An arginine on a helix of the target, an NTP-binding protein from Gammaproteobacteria, is held twice by the starting antibody Fv, through a salt bridge and a hydrogen bond. The rest of the site consists mostly of strands and loops. All structures and binding changes here are computed by a model, not measured.

Target sequence: MNGQFRAFEVRRNDPQTIAVVGDIDVHSVLLARREGEALLCEMEKACEVDLIDLGQAGSVVMSMLLCWMRLANAKSVELSIVNAPQRFSELCRASGLDRVLFGKRR

Starting design: VH: EVKLEESGGGLVQPGGSMKLSCATSGFNFGLYIMDWVRQSPEKGLEWVAEIKSKKDNYATYYAESVKGRFTISRDDSKRRVYLQMNTLRAEDTGIYYCTGPYSRYGIFRYWGQGTLVTVSA VL: DVVMTQTPLSLPVSLGNQASISCRSSQSLLDDNGDNLLHWYLQKPGQSPKLLIYKASNRLSGVPDRFSGSGSGTDFTLKISRVEAEDLGVYFCSQYVNGPLTFGSGTKLEIK

Computed backbone of the complex, before any changes:
């Protein structure tokens, strides 16, 4: 029933995809960020961040994704975000970050 | 690319047994919960069984209609999930899909093509 | 078990017209995060189901924007703004707010 030690997972679904799963909050975001950065360091050319299983979607997740985008840019890896839940996309838009995160102007 | 391929279906008499297999590729299988869902014209889509990953000690769960008769299992080294079906009944007739990777929110993103099981005298 | 009721069971439509499919649940599908755990699938003739919409309103990447989902709690709607031939098939809703996971009976979208 309850015994779930971590409420989130950041995992490599395939060679070009990072999945973000579950709930990420202020207490877990730094660990989640570091795990994604470690995976991103192993990737080349492109990385797709899949948010289909993202649960709790607060501002800390936006910050995490921005950190991943900065790392990807530094490595010349094209990072794209797919399947962002509507609540999260709306939060990003309200914060003025939808173009940065989702490439809306392109 | 994620691939799921079911096999092992066919014709079987009531009371008989059958084992389905699902071969998977294109994702990190050992991390995922896997499910079986079946489809019949009369009952539509029905969830059948689920097996958790190693993290959750491979715990298994079954629909009430199959509990005690069906057993789900997996072999992470072979990236396969299985469904052993015993004491089959006419109502078990249908197309059986393996699904995964499981979402904790009940989202069945990937489906195999299915294998037909026909239980008839 | 949570009962999922879809209407209509059969929906004839002319190409280019709008289609609207309803799914109602016997109990609320809201989770603790405020998400509706209702999902939509399309099963084209001779194929397995494919996910279209998750958590009521979120289109899976690659699904055309003519598909939209709406609703909350117990009443949900899938709309197709301009039906194309490739949209034909059976649409299913599903829920997972309480086990076991259950599906609606399906709505067959057909021409004319």
């Amino acid at each position: 029933m309850n015994g779930q030690f971590r409420a989130f997972e950041v995992r490599r679904n395939d060679p070009q995809t990072i999945a973000v799963v579950g709930d990420i909050d202020v207490h877990s975001v730094l660990l989640a960020r570091r795990e994604g950065e470690a995976l991103l360091c192993e990737m080349e050319k492109a990385c797709e961040v899949d948010l289909i299983d993202l649960g709790q979607a607060g501002s800390v997740v936006m910050s995490m994704l921005l950190c991943w985008m900065r790392l990807a840019n530094a490595k010349s890896v094209e990072l794209s975000i797919v399947n962002a839940p509507q609540r999260f996309s709306e939060l990003c838009r309200a914060s003025g970050l939808d173009r940065v995160l989702f490439g809306k102007r392109r | 690319e994620v691939k799921l391929e079911e096999s092992g279906g066919g014709l079987v008499q009531p009371g008989g047994s059958m084992k389905l297999s699902c071969a998977t590729s294109g994702f990190n299988f050992g991390l995922y919960i896997m499910d079986w869902v079946r489809q019949s014209p009369e009952k539509g889509l029905e969830w059948v069984a689920e097996i958790k990953s190693k993290k959750d000690n491979y715990a298994t769960y079954y629909a009430e209609s199959v509990k005690g008769r069906f057993t789900i299992s997996r072999d992470d080294s072979k990236r396969r999930v299985y469904l052993q079906m015993n004491t089959l009944r006419a109502e078990d007739t249908g197309i059986y899909y393996c699904t995964g990777p499981y979402s904790r929110y009940g989202i069945f993103r990937y489906w195999g093509q299915g294998t037909l099981v026909t239980v008839s005298a | 078990d949570v009962v999922m009721t879809q209407t209509p069971l059969s929906l004839p439509v002319s190409l280019g017209n709008q289609a609207s499919i309803s799914c109602r649940s016997s109990q609320s599908l809201l989770d603790d995060n405020g998400d509706n755990l209702l999902h939509w699938y399309l099963q084209k003739p001779g194929q397995s189901p494919k996910l279209l919409i998750y958590k009521a309103s979120n289109r899976l990447s690659g699904v055309p924007d003519r598909f939209s989902g709406s609703g909350s709690g117990t009443d949900f709607t899938l709309k197709i703004s301009r039906v194309e031939a490739e949209d034909l098939g059976v649409y299913f809703c599903s829920q997972y707010v309480n086990g076991p996971l259950t599906f609606g009976s399906g709505t067959k979208l057909e021409i004319k």

Numbering is sequential along each chain. Antibody residues are marked VH or VL, and unmarked residues belong to the target.

What follows from VH Ile107→Gly / VL Asn33→Val / VL Tyr54→Arg / VL Ser61→Arg? VH Ile107 and VL Tyr54 rest against Ile52, VL Tyr54 and VL Ser61 hydrogen-bond to Asn83, and VL Asn33 meets Asp23, Gln56 and Arg87. The result is a large predicted loss, with no reliable placement of the antibody. Stripping the cover from hydrophobic Ile52 may contribute, though no single swap can be blamed.

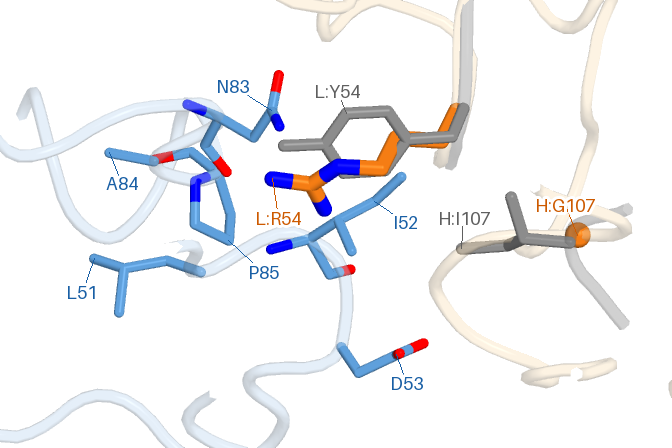
VL Tyr54→Arg / VH Ile107→Gly are overlaid on the earlier pose near Ile52 and Asn83, with old side chains gray, new ones orange and target residues blue. Only one of the repeated predictions is pictured each time, with dashes for its possible hydrogen bonds; the discussion ignores those that don't recur across predictions.

VH Leu31 leans on Arg11, and VL Asp35 forms a salt bridge with Arg87. How does VH Leu31→Ser / VL Asp35→Asn fare? It is expected to reduce affinity sharply, and the bound geometry becomes uncertain. Asparagine keeps aspartate's shape but lacks its charge, so the broken salt bridge is a likely cause.

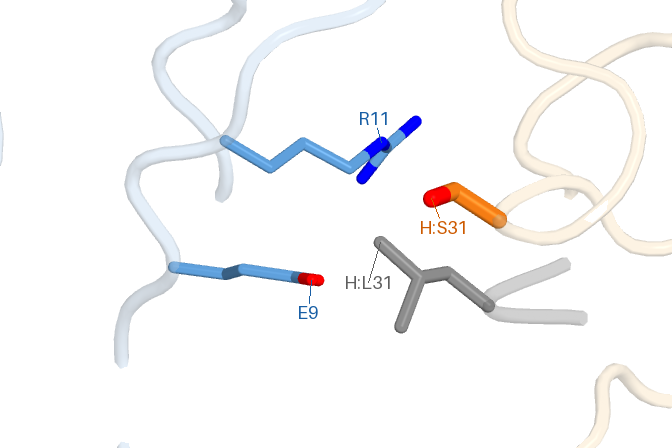
VH Leu31→Ser is shown beside Glu9 and Arg11.

What about VL Gly34→Asp / VL Asn58→Thr? The glycine grazes Arg87, while the asparagine lies against Pro85 and bonds to the backbone of Gln86. The pair is predicted to be damaging. Its contacts cannot be read with confidence, but threonine may fall short of that backbone, or the loop may need glycine's flexibility.

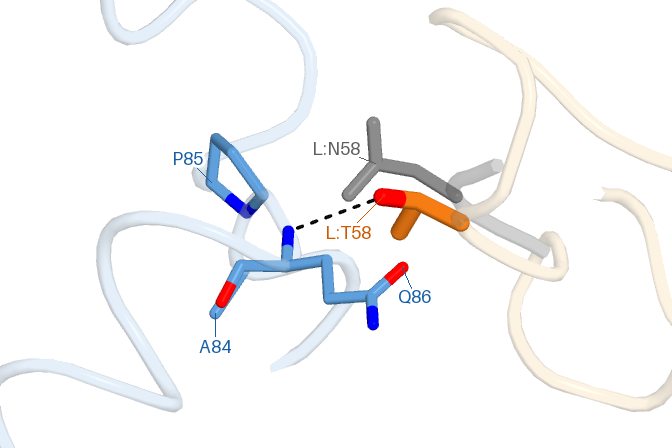
VL Asn58→Thr appears with Ala84, Pro85 and Gln86.

VH Ser103 hydrogen-bonds to Asp53, as VL Asn33 does to Asp23. What does VH Ser103→Arg / VL Asn33→Ala do? A large loss is predicted, and no dependable complex emerges. Although arginine complements aspartate in charge, it may be too long for a space that fits serine, and alanine has no side chain group to bond with Asp23.

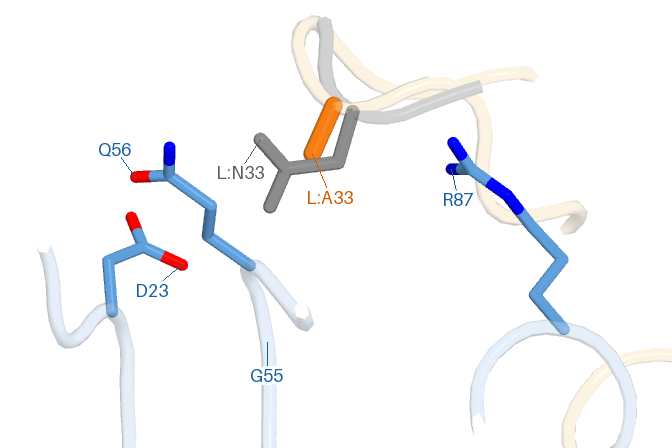
VL Asn33→Ala is overlaid on the earlier pose near Asp23, Gln56 and Arg87.

How does the interface take VH Tyr32→Leu / VL Leu60→Phe? The tyrosine contacts and hydrogen-bonds to Asn13, and the leucine only brushes Ile52 and Asn83. This round is expected to reduce affinity. VL Phe60 settles against both of its neighbours, but VH Leu32 hardly reaches Arg11 and Asn13. Losing the VH ring seems to cost more than the VL ring returns.

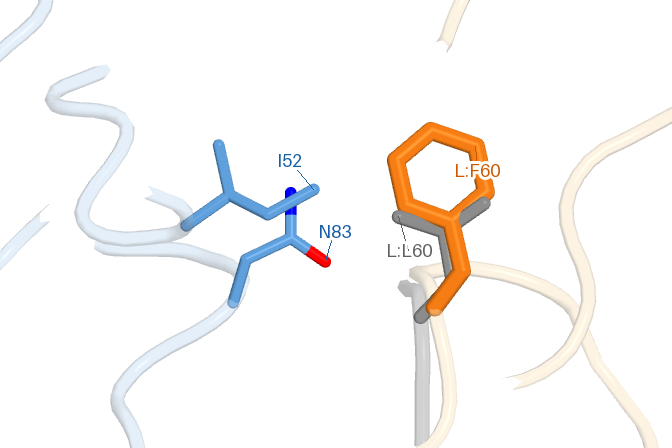
VL Leu60→Phe is drawn with Ile52 and Asn83.

What comes of VL Asn33→Tyr / VL Tyr54→Lys, which replaces the partner of Asp23 and the framework ring over Ile52 and Asn83? It is predicted to be severely damaging, leaving the antibody's position unresolved. Tyrosine may crowd the asparagine's space, and a flexible, charged lysine probably covers Ile52 poorly.

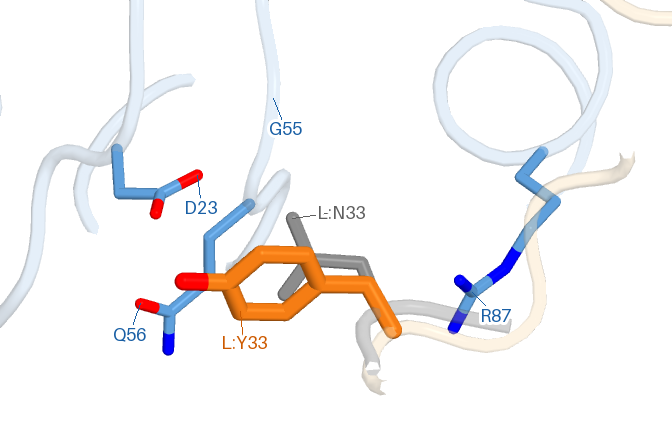
VL Asn33→Tyr is superimposed on the earlier pose beside Asp23, Gln56 and Arg87.

Still in the starting design, VH Tyr105 sits against Asp53 and VL Ser57 hydrogen-bonds to Gln86. What is the effect of VH Tyr105→Phe / VL Ser57→Asp? It is a predicted gain, and this becomes the best design so far. VH Phe105 spreads across Asp53, Leu54 and Gly55, while VL Asp57 uses its backbone to bond with Gln86. Shedding the hydroxyl may let the ring lie closer to the loop, though either swap could be responsible.

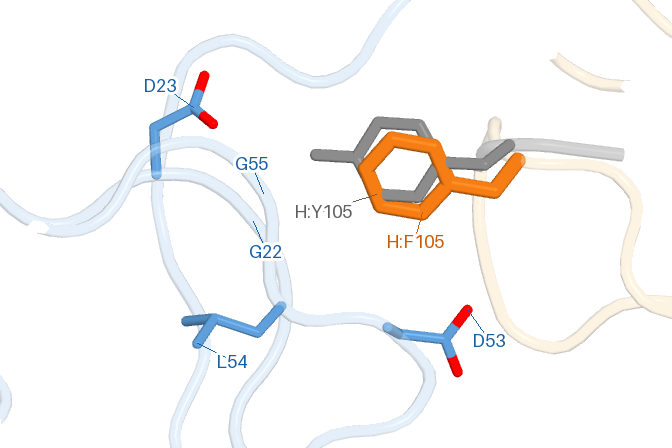
VH Tyr105→Phe is shown with Asp53, Leu54 and Gly55.

What happens with VH Tyr102→Lys / VH Ser103→Arg / VH Phe105→Leu / VL Leu60→Ile? All three VH residues meet Asp53, the tyrosine also reaches Arg11, Asn13, Ala19 and Val21, and VL Leu60 skims Ile52 and Asn83. The set is expected to reduce affinity greatly. No trustworthy pose remains, perhaps because two long cations crowd a surface that already carries Arg11.

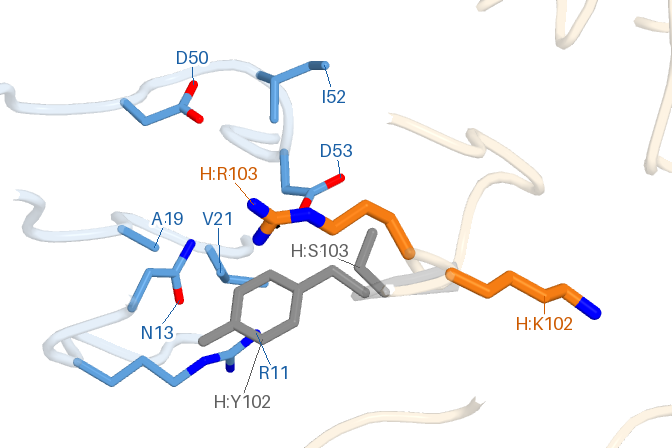
VH Ser103→Arg / VH Tyr102→Lys appear near Arg11, Val21 and Asp53.

VH Leu31 and VH Tyr102 both contact Arg11, and the tyrosine hydrogen-bonds to Asn13. Where does VH Leu31→Ser / VH Tyr102→Phe lead? It is predicted to be tolerated, with about the same standing, and is not kept. The serine only grazes Arg11 and the phenylalanine makes no lasting contact, suggesting that the old contacts contribute little. This also points to VL Asp35→Asn as the trouble in the second round.

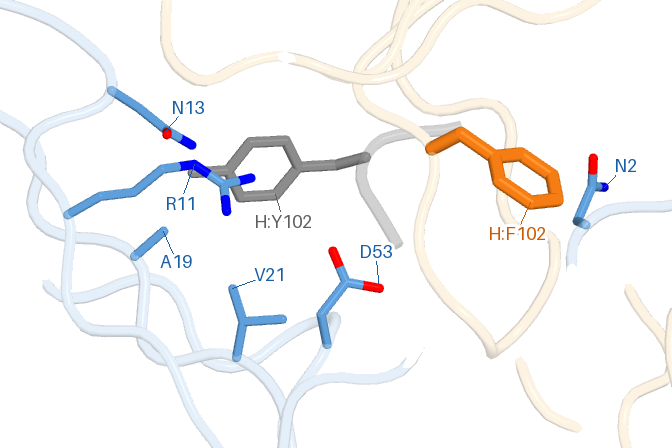
VH Tyr102→Phe is drawn among Arg11, Asn13, Val21 and Asp53.

How does VH Gly26→Leu / VH Arg104→Tyr turn out, given that the old residues now just brush Asp14 and Asp23, respectively? It is expected to enhance affinity, and both swaps carry forward. VH Tyr104 lies against Arg6, Val21 and Gly22 and bonds to the backbone of Ala7. A neutral ring plausibly suits this partly greasy, partly positive patch. VH Leu26 has no steady partner, but neighbouring VH Phe27 gains contact with Arg12, Asn13 and Asp14, while VH Asn28 loses a backbone bond to Asn13.

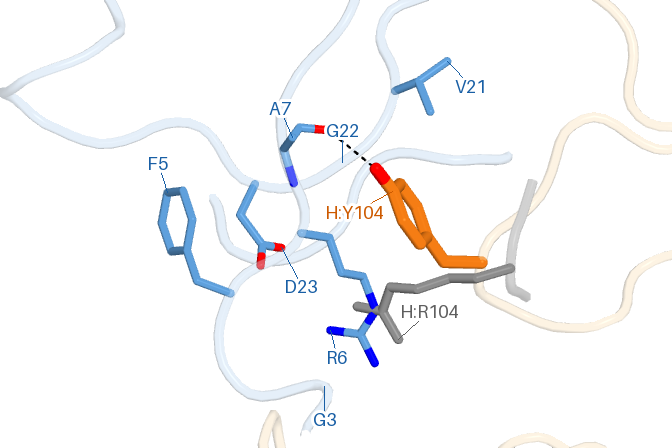
VH Arg104→Tyr is shown with Arg6, Ala7, Val21 and Gly22.

What of VH Lys55→Ser / VH Phe105→Tyr / VH Arg109→Lys / VL Ser61→Asp? In order, the old residues pair with Glu9, cover Arg6 and Asp53 through Gly55, pair with Asp50, and bond to Asn83. The outcome is a predicted loss. VH Lys109 keeps its salt bridge and VL Asp61 adds contacts at Val82 and Asn83, but the Glu9 bridge disappears. Arg6 also loses VH positions 104 and 105 and its bridge to VL Asp31. Those losses probably outweigh the additions.

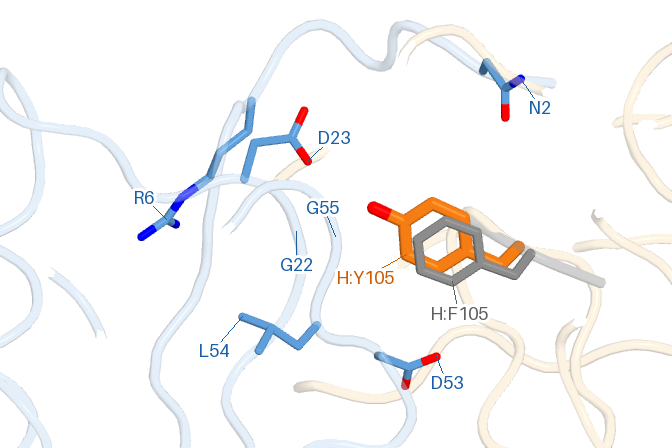
VH Phe105→Tyr appears beside Arg6, Asp53, Leu54 and Gly55.

What results from VH Phe27→Met / VH Tyr104→His / VL Asn58→Tyr / VL Ser61→Glu? The VH rings cover Arg12 through Pro15 and the Val21 patch, while the VL residues bond to Gln86 and Asn83. The combination is predicted to be highly damaging, with no settled binding mode. Disturbing several patches together may be too much, and their shares cannot be separated.

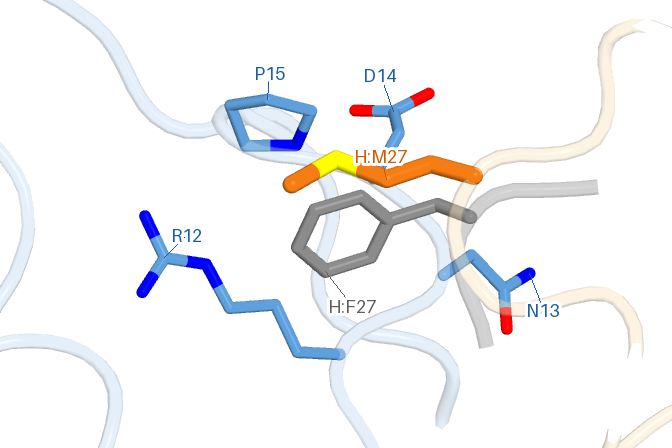
VH Phe27→Met is drawn along Arg12, Asn13, Asp14 and Pro15.

VH Tyr102 now rests on Arg11 and Val21, and VL Arg59 scarcely reaches Asn83. What does VH Tyr102→His / VL Arg59→Gln bring? Predicted affinity is essentially unchanged, so the best design so far stands. Neither new residue holds a steady contact, although VL Asp32 now meets Gly3. Again the tyrosine appears dispensable.

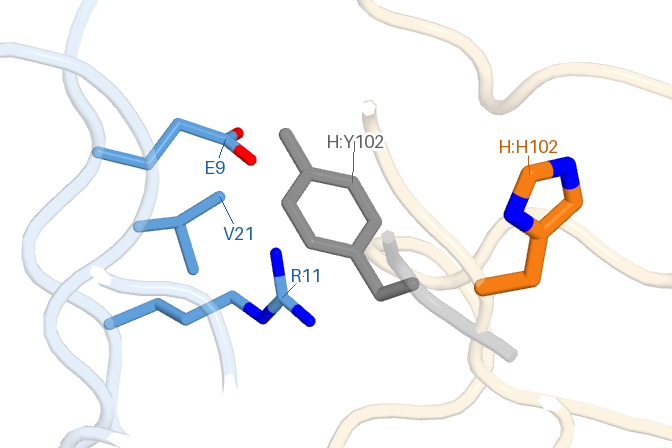
VH Tyr102→His is shown near Glu9, Arg11 and Val21.

How does VH Phe27→Pro / VH Ser103→Asp compare, replacing the ring along Arg12 through Pro15 and the hydroxyl bonded to Asp53? The predicted loss is large, and the pose is in doubt. Aspartate would plausibly repel Asp53, while proline removes the aromatic surface and constrains the backbone.

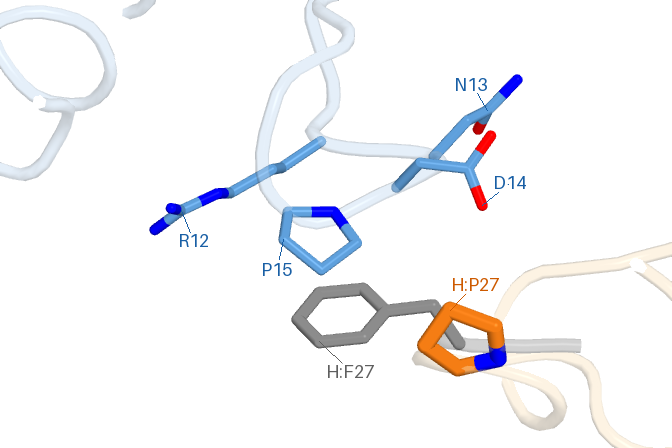
VH Phe27→Pro is overlaid on the earlier pose beside Arg12 through Pro15.

What is the verdict on VH Phe27→Tyr / VH Tyr102→Phe / VH Tyr104→Leu / VL Gly34→Pro? The old rings meet, in turn, Arg12 through Pro15, Arg11 and Val21, and the patch around Ala7; the glycine skims Arg87. These swaps are expected to reduce affinity steeply. VH Leu104 keeps Arg6 and Val21 but gives up Gly22 and the Ala7 bond, VH Phe102 disengages, and VL Asn33 leaves Gln56 as the antibody shifts. New backbone bonds from VH Tyr27, VH Asn28 and VL Pro34 apparently cannot compensate.

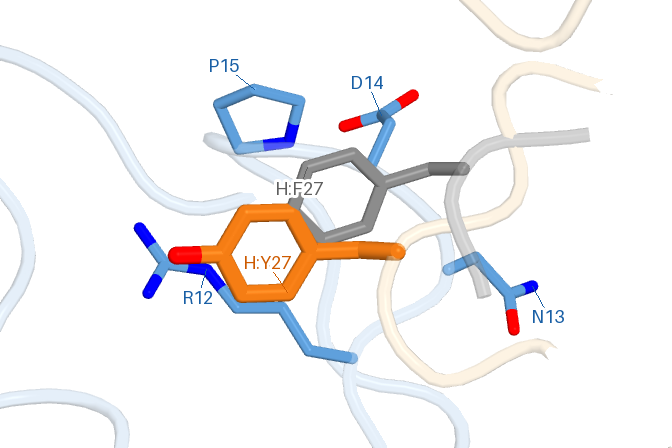
VH Phe27→Tyr appears with Arg12, Asn13, Asp14 and Pro15.

What does VH Leu31→Ser / VH Tyr32→Phe / VH Tyr102→Thr / VL Asp32→Ser yield? The old VH residues contact Arg11, Asn13 and Val21 between them, and the aspartate lightly touches Gly3 and Gln4. The round is predicted to be advantageous, and all four swaps are kept. VH Phe32 covers Arg11 and Asn13, VL Ser32 bonds to the backbone of Gly3, and VH Arg109 gains contact with Ile52. VH Ser31 and VH Thr102 make little or no contact, so the other two swaps are likelier contributors, though neither is tested alone.

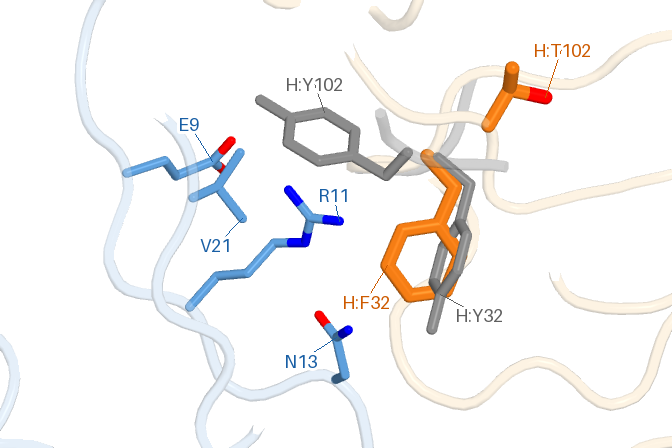
VH Tyr102→Thr / VH Tyr32→Phe are drawn with Arg11, Asn13 and Val21.

With VH Phe32 against Arg11 and Asn13, and the backbone of VL Asp57 bonded to Gln86, what does VH Phe32→Tyr / VL Asp57→Ser do? It gives a predicted loss and is dropped. Yet the tyrosine adds hydrogen bonds to Asn13, the serine bonds to Gln86, and VH Lys3 gains a salt bridge with Asp14. The contacts do not explain this result.

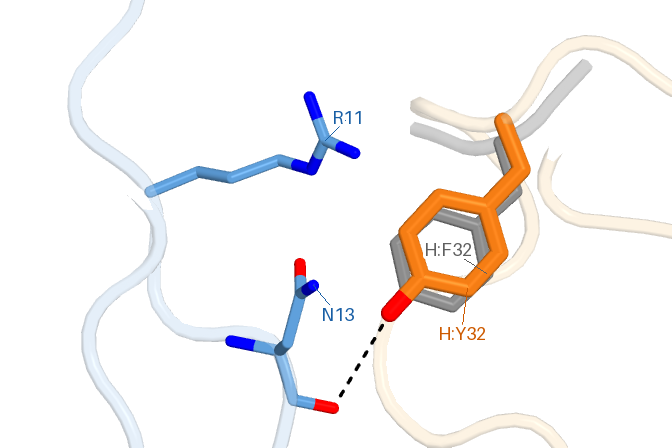
VH Phe32→Tyr is shown beside Arg11 and Asn13.

The overall best design carries VH Gly26→Leu / VH Leu31→Ser / VH Tyr32→Phe / VH Tyr102→Thr / VH Arg104→Tyr / VH Tyr105→Phe / VL Asp32→Ser / VL Ser57→Asp. It shows a large predicted gain over the start, with a confidently modelled interface.

Final design: VH: EVKLEESGGGLVQPGGSMKLSCATSLFNFGSFIMDWVRQSPEKGLEWVAEIKSKKDNYATYYAESVKGRFTISRDDSKRRVYLQMNTLRAEDTGIYYCTGPTSYFGIFRYWGQGTLVTVSA VL: DVVMTQTPLSLPVSLGNQASISCRSSQSLLDSNGDNLLHWYLQKPGQSPKLLIYKADNRLSGVPDRFSGSGSGTDFTLKISRVEAEDLGVYFCSQYVNGPLTFGSGTKLEIK

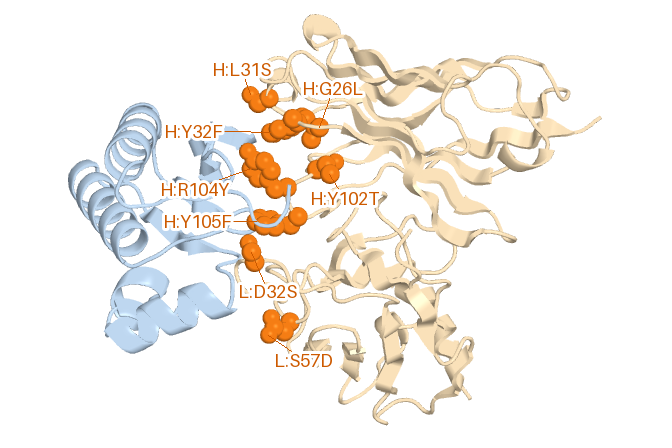
The final complex shows the target in pale blue and the antibody in pale orange, with side chains that differ from the start as orange spheres.

For this target, the predictions favor aromatic rings on VH: Phe27 along Arg12 through Pro15, Phe32 over Arg11 and Asn13, Tyr104 on the Val21 patch with a bond to Ala7, and Phe105 between Arg6 and the Asp53 loop. They also favor keeping Ile52 covered by VH Ile107 and VL Tyr54, and keeping compact polar residues at VH Ser103, VL Ser32, VL Asn33 and VL Asn58. Charges are matched, with VL Asp35 facing Arg87, VL Asp31 facing Arg6 and VH Arg109 facing Asp50, while VH positions 31 and 102 accept small side chains.

Because swaps always come in groups, these preferences are inferences. The predictions disfavor variants that put a charge at VH 103 or VL 54, neutralize VL Asp35, replace VL Asn33 or VL Asn58, or shrink VH Tyr104, and extra hydrogen bonds alone do not assure a predicted gain.